The target is a macro domain-containing protein from Pseudomonadota.

Target sequence: MPVFVFGSNTAGRHGKGAALFARQQHGAIHGQGEGLQGNAYAIPTKGQRPDRSLFTLPLEQIRAGVDRFLAFAASRPDIQFEVTPIGCGLAGYKHAEIAPMFEDAPANCHLPAEFLTFGSVVADRIAAPAIRFPRR

Starting nanobody, numbered sequentially along the chain: EVQLAESGGGLVEPGGSLRLSCAASGRGFYIFYMGWGRQAPGKQRELVATISSHGFTNYVDSVKGRFTISRDNAKNTVYLQMNSLKPEDTAVYYCNAFRFLGGSDDYDSWGQGTQVTVSS

In silico complex, binder last:
């Protein structure tokens, strides 16, 4: 069963969107903001201020979390990962800002259709397989 | 938007089988996560089976080994094969479609439901 990869906050408050789904359906752990947890993997896209309010992480910090995830996925070819468009929901970045971070994702990472370059006919007709973005 | 229409419910004896179908209308069926939830009288609705856009399945423990979710992207249809049915499986079964689109566009839709009754 593939690991569900979702965008989180650094405090592990899995209360909305993909994070809530991960907690309810894939065993994501309240209080754990990054890494493998149950059958899910958290990539931080929001931080928490001292007053507990959330803020969107800068793209550089999100990229660092993505890089850690991709290194982990490459080290575990025995695990399949299903990746959501992290950073694009509650964190508010555009798909075009996040998708390039996954350019070199290993084959065991199943990327969301929103990150992939397909002809519209092909994208509408078939299930999206595990695909890497085209190289520049 | 996606619209969902369930069918295949009915009355069945314990140990019997039913196959539920959910026809989805709308563009981009293949990118949706699909699921089946159920709501028994006096209880909250719960997801019991899900299938990702890539075809990966997940089940709650109470239905593992008895229920099988599947999808046919060419027909925009999701199925629930229910075997070895028990009286505690009696519920209204709802088809569910959801996807994580980014920004404010996250989406969650439910069908109207189909009754499954397991009784002697």
């Amino acid at each position: 069963m593939p690991v569900f990869v979702f965008g989180s906050n650094t405090a592990g408050r899995h209360g909305k969107g993909a994070a809530l789904f991960a907690r309810q359906q894939h065993g994501a752990i309240h209080g754990q903001g990054e890494g493998l947890q149950g059958n899910a993997y958290a990539i931080p896209t929001k931080g928490q201020r001292p007053d507990r309010s959330l803020f969107t992480l800068p793209l550089e910090q999100i990229r660092a979390g993505v890089d850690r995830f991709l290194a982990f996925a490459a080290s575990r070819p025995d695990i399949q990962f299903e990746v959501t468009p992290i950073g694009c929901g509650l964190a508010g970045y555009k798909h075009a800002e996040i998708a390039p971070m996954f350019e070199d994702a290993p084959a065991n990472c199943h990327l969301p259709a929103e990150f992939l370059t397909f002809g519209s006919v092909v994208a509408d007709r078939i299930a999206a397989p595990a695909i890497r973005f085209p190289r520049r | 938007e996606v619209q969902l229409a369930e069918s295949g419910g009915g009355l069945v004896e314990p140990g019997g089988s039913l196959r539920l179908s959910c026809a989805a209308s709308g563009r981009g069926f293949y990118i949706f996560y699909m699921g089946w939830g159920r709501q028994a009288p006096g209880k909250q609705r719960e997801l019991v089976a899900t299938i990702s856009s890539h075809g990966f399945t997940n089940y709650v423990d109470s239905v593992k080994g008895r229920f099988t979710i599947s999808r046919d992207n060419a027909k925009n249809t999701v199925y629930l094969q229910m075997n070895s049915l028990k009286p505690e499986d009696t519920a209204v079964y709802y088809c569910n479609a959801f996807r994580f689109l980014g920004g404010s566009d996250d989406y969650d839709s439910w069908g109207q439901g189909t009754q499954v009754t397991v009784s002697s």

All structures and effects described here come from computation, and none was measured by experiment.

Round 1. What do F98H and F100W, both in the binder's CDR3, do to the starting design?

Prediction: The pair is computed to be unfavorable. Neither the start nor this variant has a reliable modelled pose, so no contact explains the effect of swapping these aromatic rings. The start remains the working design.

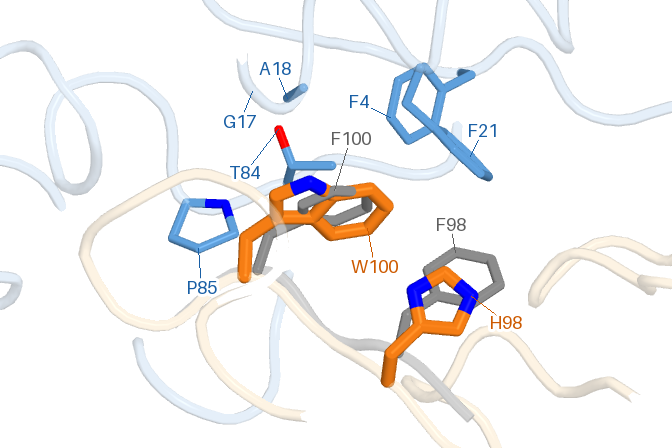
F98H and F100W beside target Phe4, Ala18 and Phe21, with old side chains gray, new ones orange and target residues blue. Here and below, any dashes link polar atoms that lie close in one sampled model; the text goes by what most predictions agree on, which may be fewer bonds.

Round 2. How does F56I, in CDR2, fare?

Prediction: It underperforms in silico. A branched aliphatic side chain replaces a flat ring, but the pose stays uncertain and the cause is unclear.

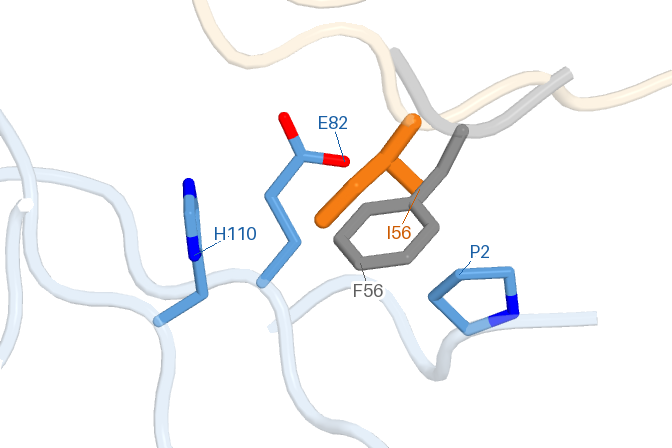
F56I with target Pro2, Glu82 and His110.

Round 3. What follows from Y30L and Y33R in CDR1, with S53R in CDR2?

Prediction: This variant is predicted to bind worse. It loses aromatic rings and gains positive charge, still without a dependable pose, and no single mutation can be blamed.

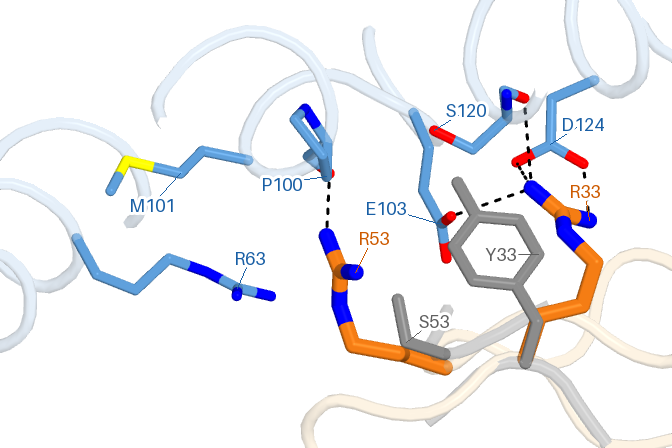
Y33R and S53R near target Arg63, Glu103 and Asp124, with the old binder laid onto the new pose.

Round 4. What is the effect of F98E in CDR3?

Prediction: The mutation is predicted to be damaging. With an acid replacing the nonpolar ring, the binder's placement remains unresolved, leaving no contacts to interpret.

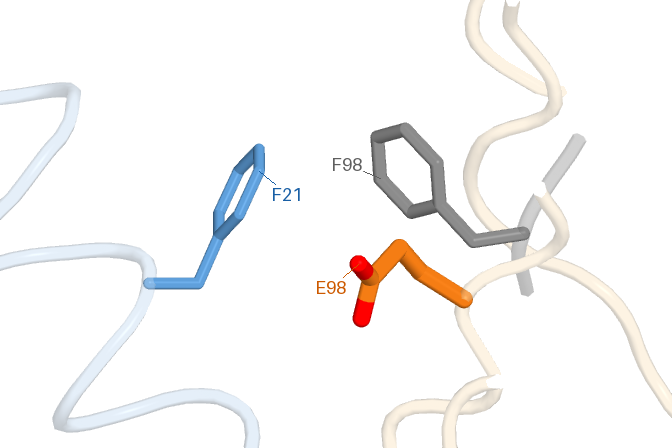
F98E with target Phe21.

Round 5. How does G28P in CDR1 perform alongside S52T and H54F in CDR2?

Prediction: The combination underperforms in silico. Proline restricts the backbone and the other changes add nonpolar bulk, but without a trustworthy pose the reason is unknown.

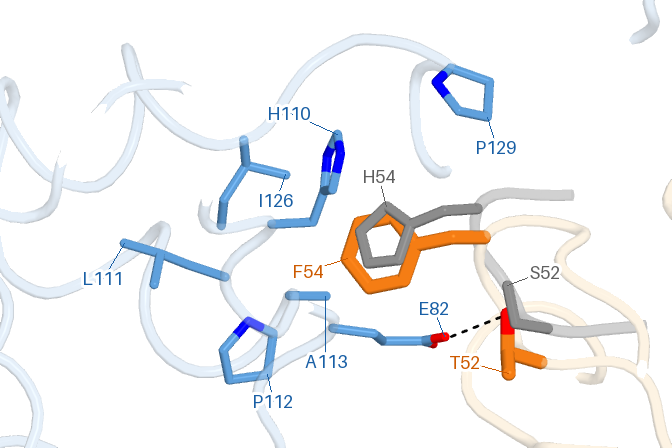
S52T and H54F near target Glu82, His110 and Leu111.

Round 6. What does F98I do in CDR3?

Prediction: It is computed to be favorable and becomes the working design. A credible pose now appears, with binder Ile98 against Phe21 on a target helix. Since histidine and glutamate both fell short of phenylalanine, the site seems to prefer a nonpolar side chain, with isoleucine's shape fitting better than a ring.

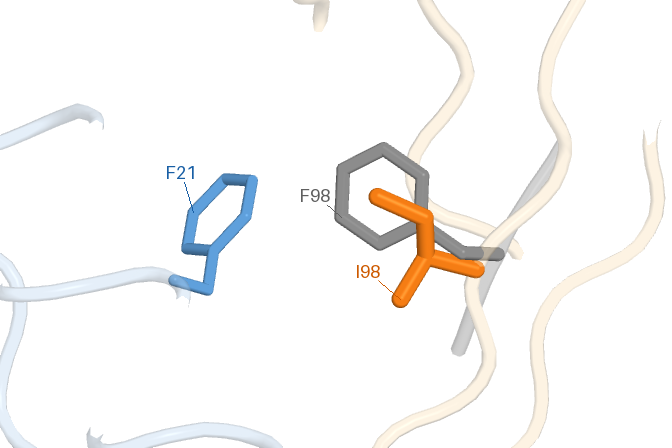
F98I with target Phe21.

Round 7. What happens with Y33R, S53R and I98D, one in each CDR?

Prediction: The set is predicted to be severely damaging, and the pose becomes unreliable. In the working design, binder Tyr33 rests against Phe4 and Glu82 on the target's strands and hydrogen-bonds to Glu82, which Ser53 grazes. Replacing Tyr33's ring and putting a charge where Ile98 meets target Phe21 could both be costly, but their effects cannot be separated.

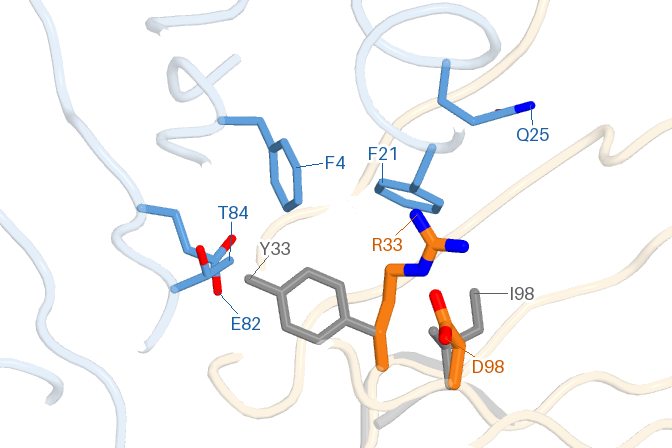
Y33R and I98D near target Phe4, Phe21 and Glu82, with the variant laid onto the earlier pose.

Round 8. How does the design respond to F56N in CDR2?

Prediction: It is predicted to bind far worse. Binder Phe56 lies against target loop residues Pro2 and His110, whereas the asparagine variant has no settled pose. Given that isoleucine also lost ground, a broad aromatic face probably matters here.

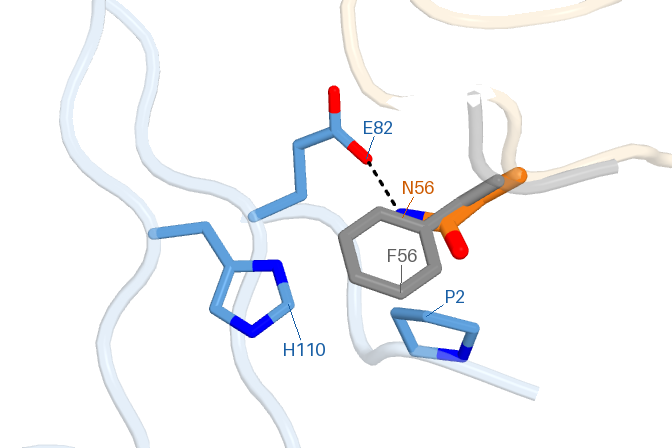
F56N with target Pro2, Glu82 and His110.

Round 9. What comes of H54R, also in CDR2?

Prediction: The mutation is computed to be strongly unfavorable, and no dependable pose survives. Binder His54 nestles against target Glu82 and His110, hydrogen-bonding to Glu82 and the backbone of Leu111. Arginine might seem a natural partner for glutamate, but it probably cannot reproduce the geometry of a compact polar ring.

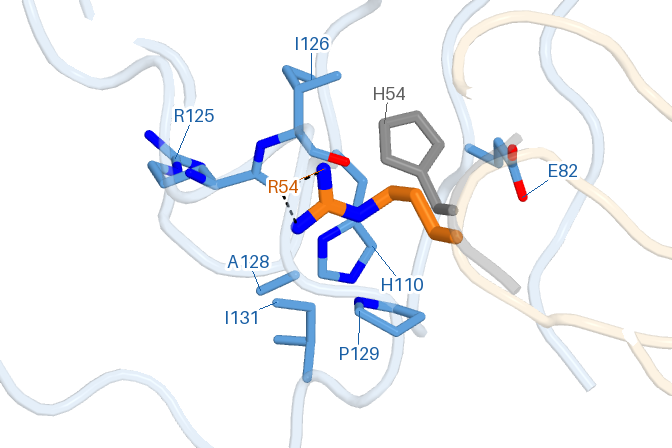
H54R near target Glu82, His110 and Arg125.

Round 10. What does Y30D do in CDR1?

Prediction: It outperforms the working design in silico and is carried forward. Neither tyrosine nor aspartate here keeps a lasting contact with the target. Binder Asp105 newly meets target Gly89, but the contacts do not show how the mutation helps.

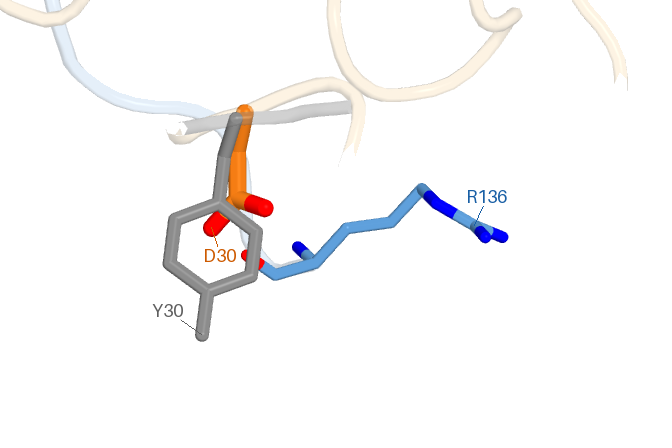
Y30D with target Arg136.

Round 11. How do S53P in CDR2 and L101G in CDR3 fare together?

Prediction: The pair is predicted to be advantageous, and both are kept. Binder Pro53 only brushes target Glu82, as serine did. Leu101 merely skimmed target Pro85, Cys88 and Gly89, while Gly101 hydrogen-bonds through its backbone to target His95.

Binder Gly103 also gains a backbone-to-backbone hydrogen bond with target Cys88, Phe100 reaches target Gly17, and Ile31 meets target Glu114. In exchange, binder Asp105 leaves target Gly89 and Leu90, and Asp106 loses its hydrogen bond to the target's Ala18 backbone. Glycine may let CDR3 settle differently, though neither mutation is tested alone.

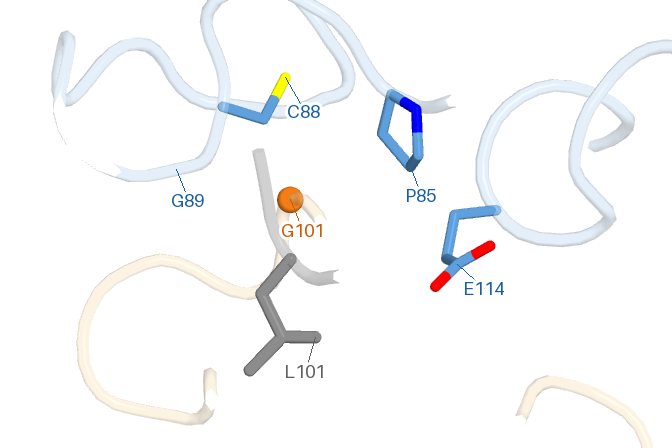
L101G near target Pro85, Cys88 and Gly89.

Round 12. What is the result of T50E in CDR2 with R99D and F100D in CDR3?

Prediction: The variant is predicted to bind much worse, and its pose is uncertain. Binder Thr50 had touched target Phe21, Arg99 had formed a salt bridge with target Glu114, and Phe100 had sat among target Phe4, Gly17, Ala18, Phe21 and Thr84. Acids plausibly suit neither that largely nonpolar patch nor the negative Glu114, though the blame cannot be divided.

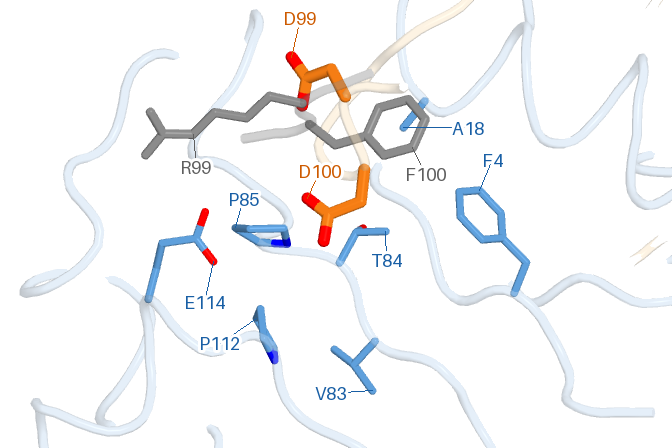
R99D and F100D near target Phe4, Thr84 and Glu114, with the variant laid onto the earlier pose.

Round 13. What does I31D do in CDR1?

Prediction: It is computed to be unfavorable. Where isoleucine leaned on target Glu114, aspartate brings a like charge close, and binder Ser52 stops packing against target Glu82. Repulsion is a likely cost in this setting.

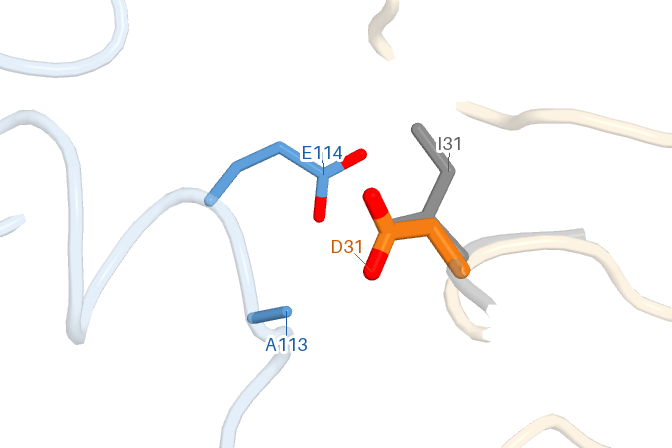
I31D with target Ala113 and Glu114.

Round 14. What about I31D combined with G55D in CDR2 and G102Q in CDR3?

Prediction: This set is predicted to bind better and becomes the working design. Binder Asp31 now rests on target Ala113 instead of crowding Glu114. Gly102 only grazed target Cys88 and His95, whereas Gln102 hydrogen-bonds to Glu114. Position 55 has no persistent contact before or after. Binder Asp105 also picks up target Lys16 and Leu90, and Tyr107 reaches target Gly17.

Because I31D alone was a setback, one or both companions evidently compensate. Gln102 is the more plausible candidate, but is not isolated.

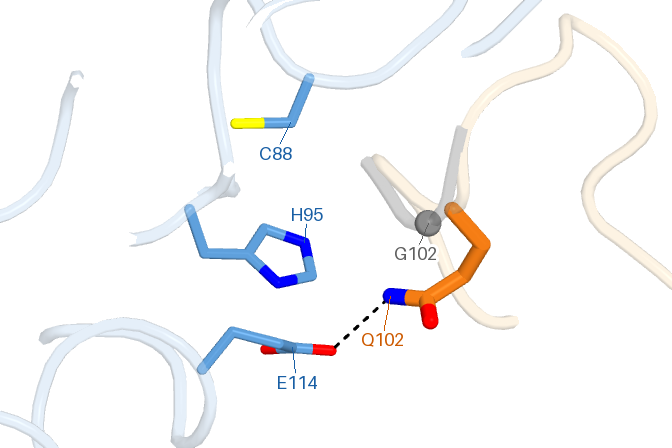
G102Q with target Cys88, His95 and Glu114.

Round 15. How do P53I in CDR2 and I98V in CDR3 perform?

Prediction: They underperform by a wide margin in silico. Binder Ile53 skims target Pro112 and Ala113 as well as Glu82, with no firm contact. Valine, one carbon shorter than isoleucine, no longer holds onto target Phe21, and the Asp105 and Tyr107 contacts gained in round 14 vanish. Lost reach at position 98 is a reasonable explanation, although P53I may contribute.

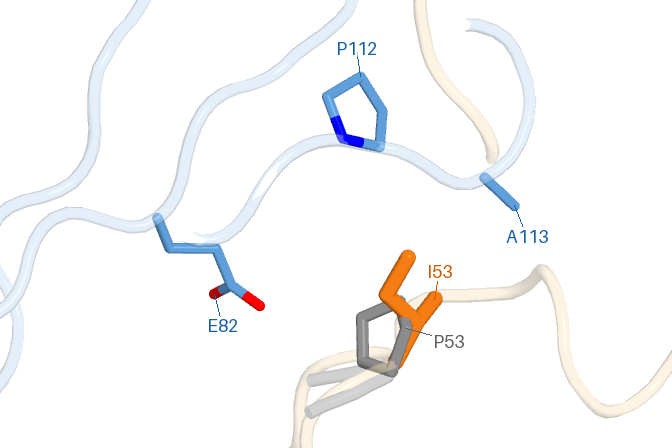
P53I with target Glu82, Pro112 and Ala113.

Round 16. What follows from S52N in CDR2 and G101V in CDR3?

Prediction: Together they are predicted to be highly damaging, leaving no reliable pose. Binder Ser52 had hydrogen-bonded to target Glu82, and the Gly101 backbone to target His95. Larger side chains might disturb either arrangement.

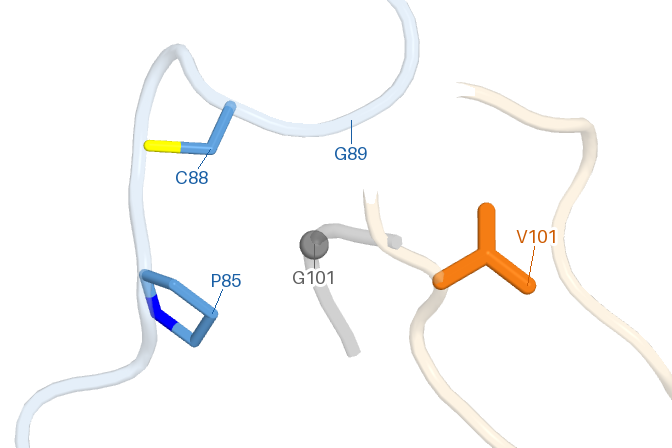
G101V near target Pro85, Cys88 and Gly89.

Round 17. What do H54F in CDR2 and F100M and Q102H in CDR3 do?

Prediction: The combination is computed to be unfavorable. Binder Phe54 lies against target Glu82, His110, Leu111 and Pro112 but cannot make histidine's hydrogen bonds. Met100 retains target Phe4, Ala18 and Phe21 while losing Thr84. His102 keeps the hydrogen bond to target Glu114, packs against it, and pairs backbones with target Cys88.

Elsewhere, binder Tyr33 gains target Phe21, but Arg99 loses its salt bridge, Asp31 again nears target Glu114, Asn58 leaves target His26, and Asp105 stops packing on target Lys16. The polar losses may outweigh the added packing, with no one mutation clearly responsible.

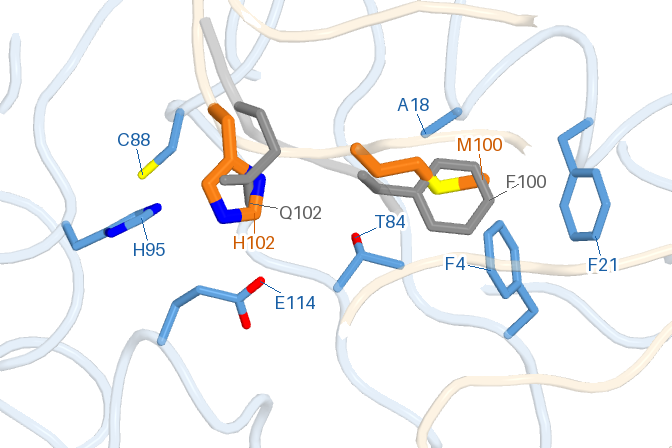
F100M and Q102H near target Phe4, Phe21, Thr84 and Glu114.

The best design overall comes from round 14 and carries Y30D, I31D, S53P, G55D, F98I, L101G and G102Q. It is predicted to bind far better than the start, with a confidently modelled interface.

Final sequence: EVQLAESGGGLVEPGGSLRLSCAASGRGFDDFYMGWGRQAPGKQRELVATISPHDFTNYVDSVKGRFTISRDNAKNTVYLQMNSLKPEDTAVYYCNAIRFGQGSDDYDSWGQGTQVTVSS

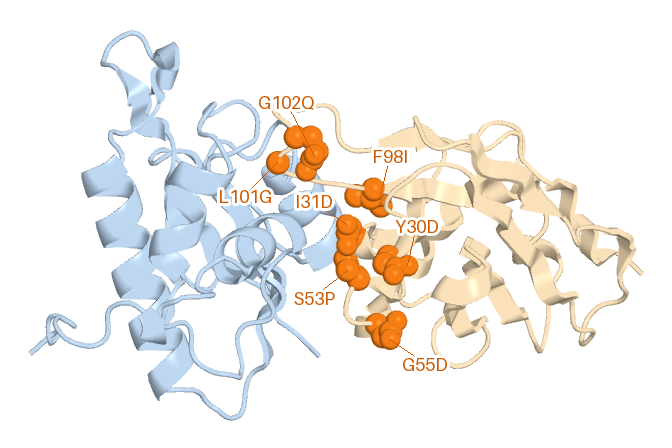
The final complex, with the target pale blue, the binder pale orange and side chains that differ from the start as orange spheres.

What does this target want from a binder? The predictions favor nonpolar cover for target Phe21 and its neighbors, from isoleucine at binder position 98 and phenylalanine at 100, supported by Thr50, Tyr107 and framework Leu47. Around target Glu82 and His110, they favor aromatic rings at binder positions 33 and 56, with Ser52 and His54 supplying hydrogen bonds.

In CDR3, the favored design pairs Arg99 and Gln102 with target Glu114, and Asp105 with target Lys16 in a salt bridge, while Gly101 and Gly103 bond through their backbones to target His95 and Cys88. Several of these preferences rest on modelled contacts or grouped mutations rather than single tests.

The predictions argue against polar residues at binder position 98, giving up the ring at 56, replacing His54, and leaving an acid close to target Glu114. More tentatively, they discourage shortening Ile98, adding bulk at 52 or 101, and putting acids on the nonpolar patch around target Phe21.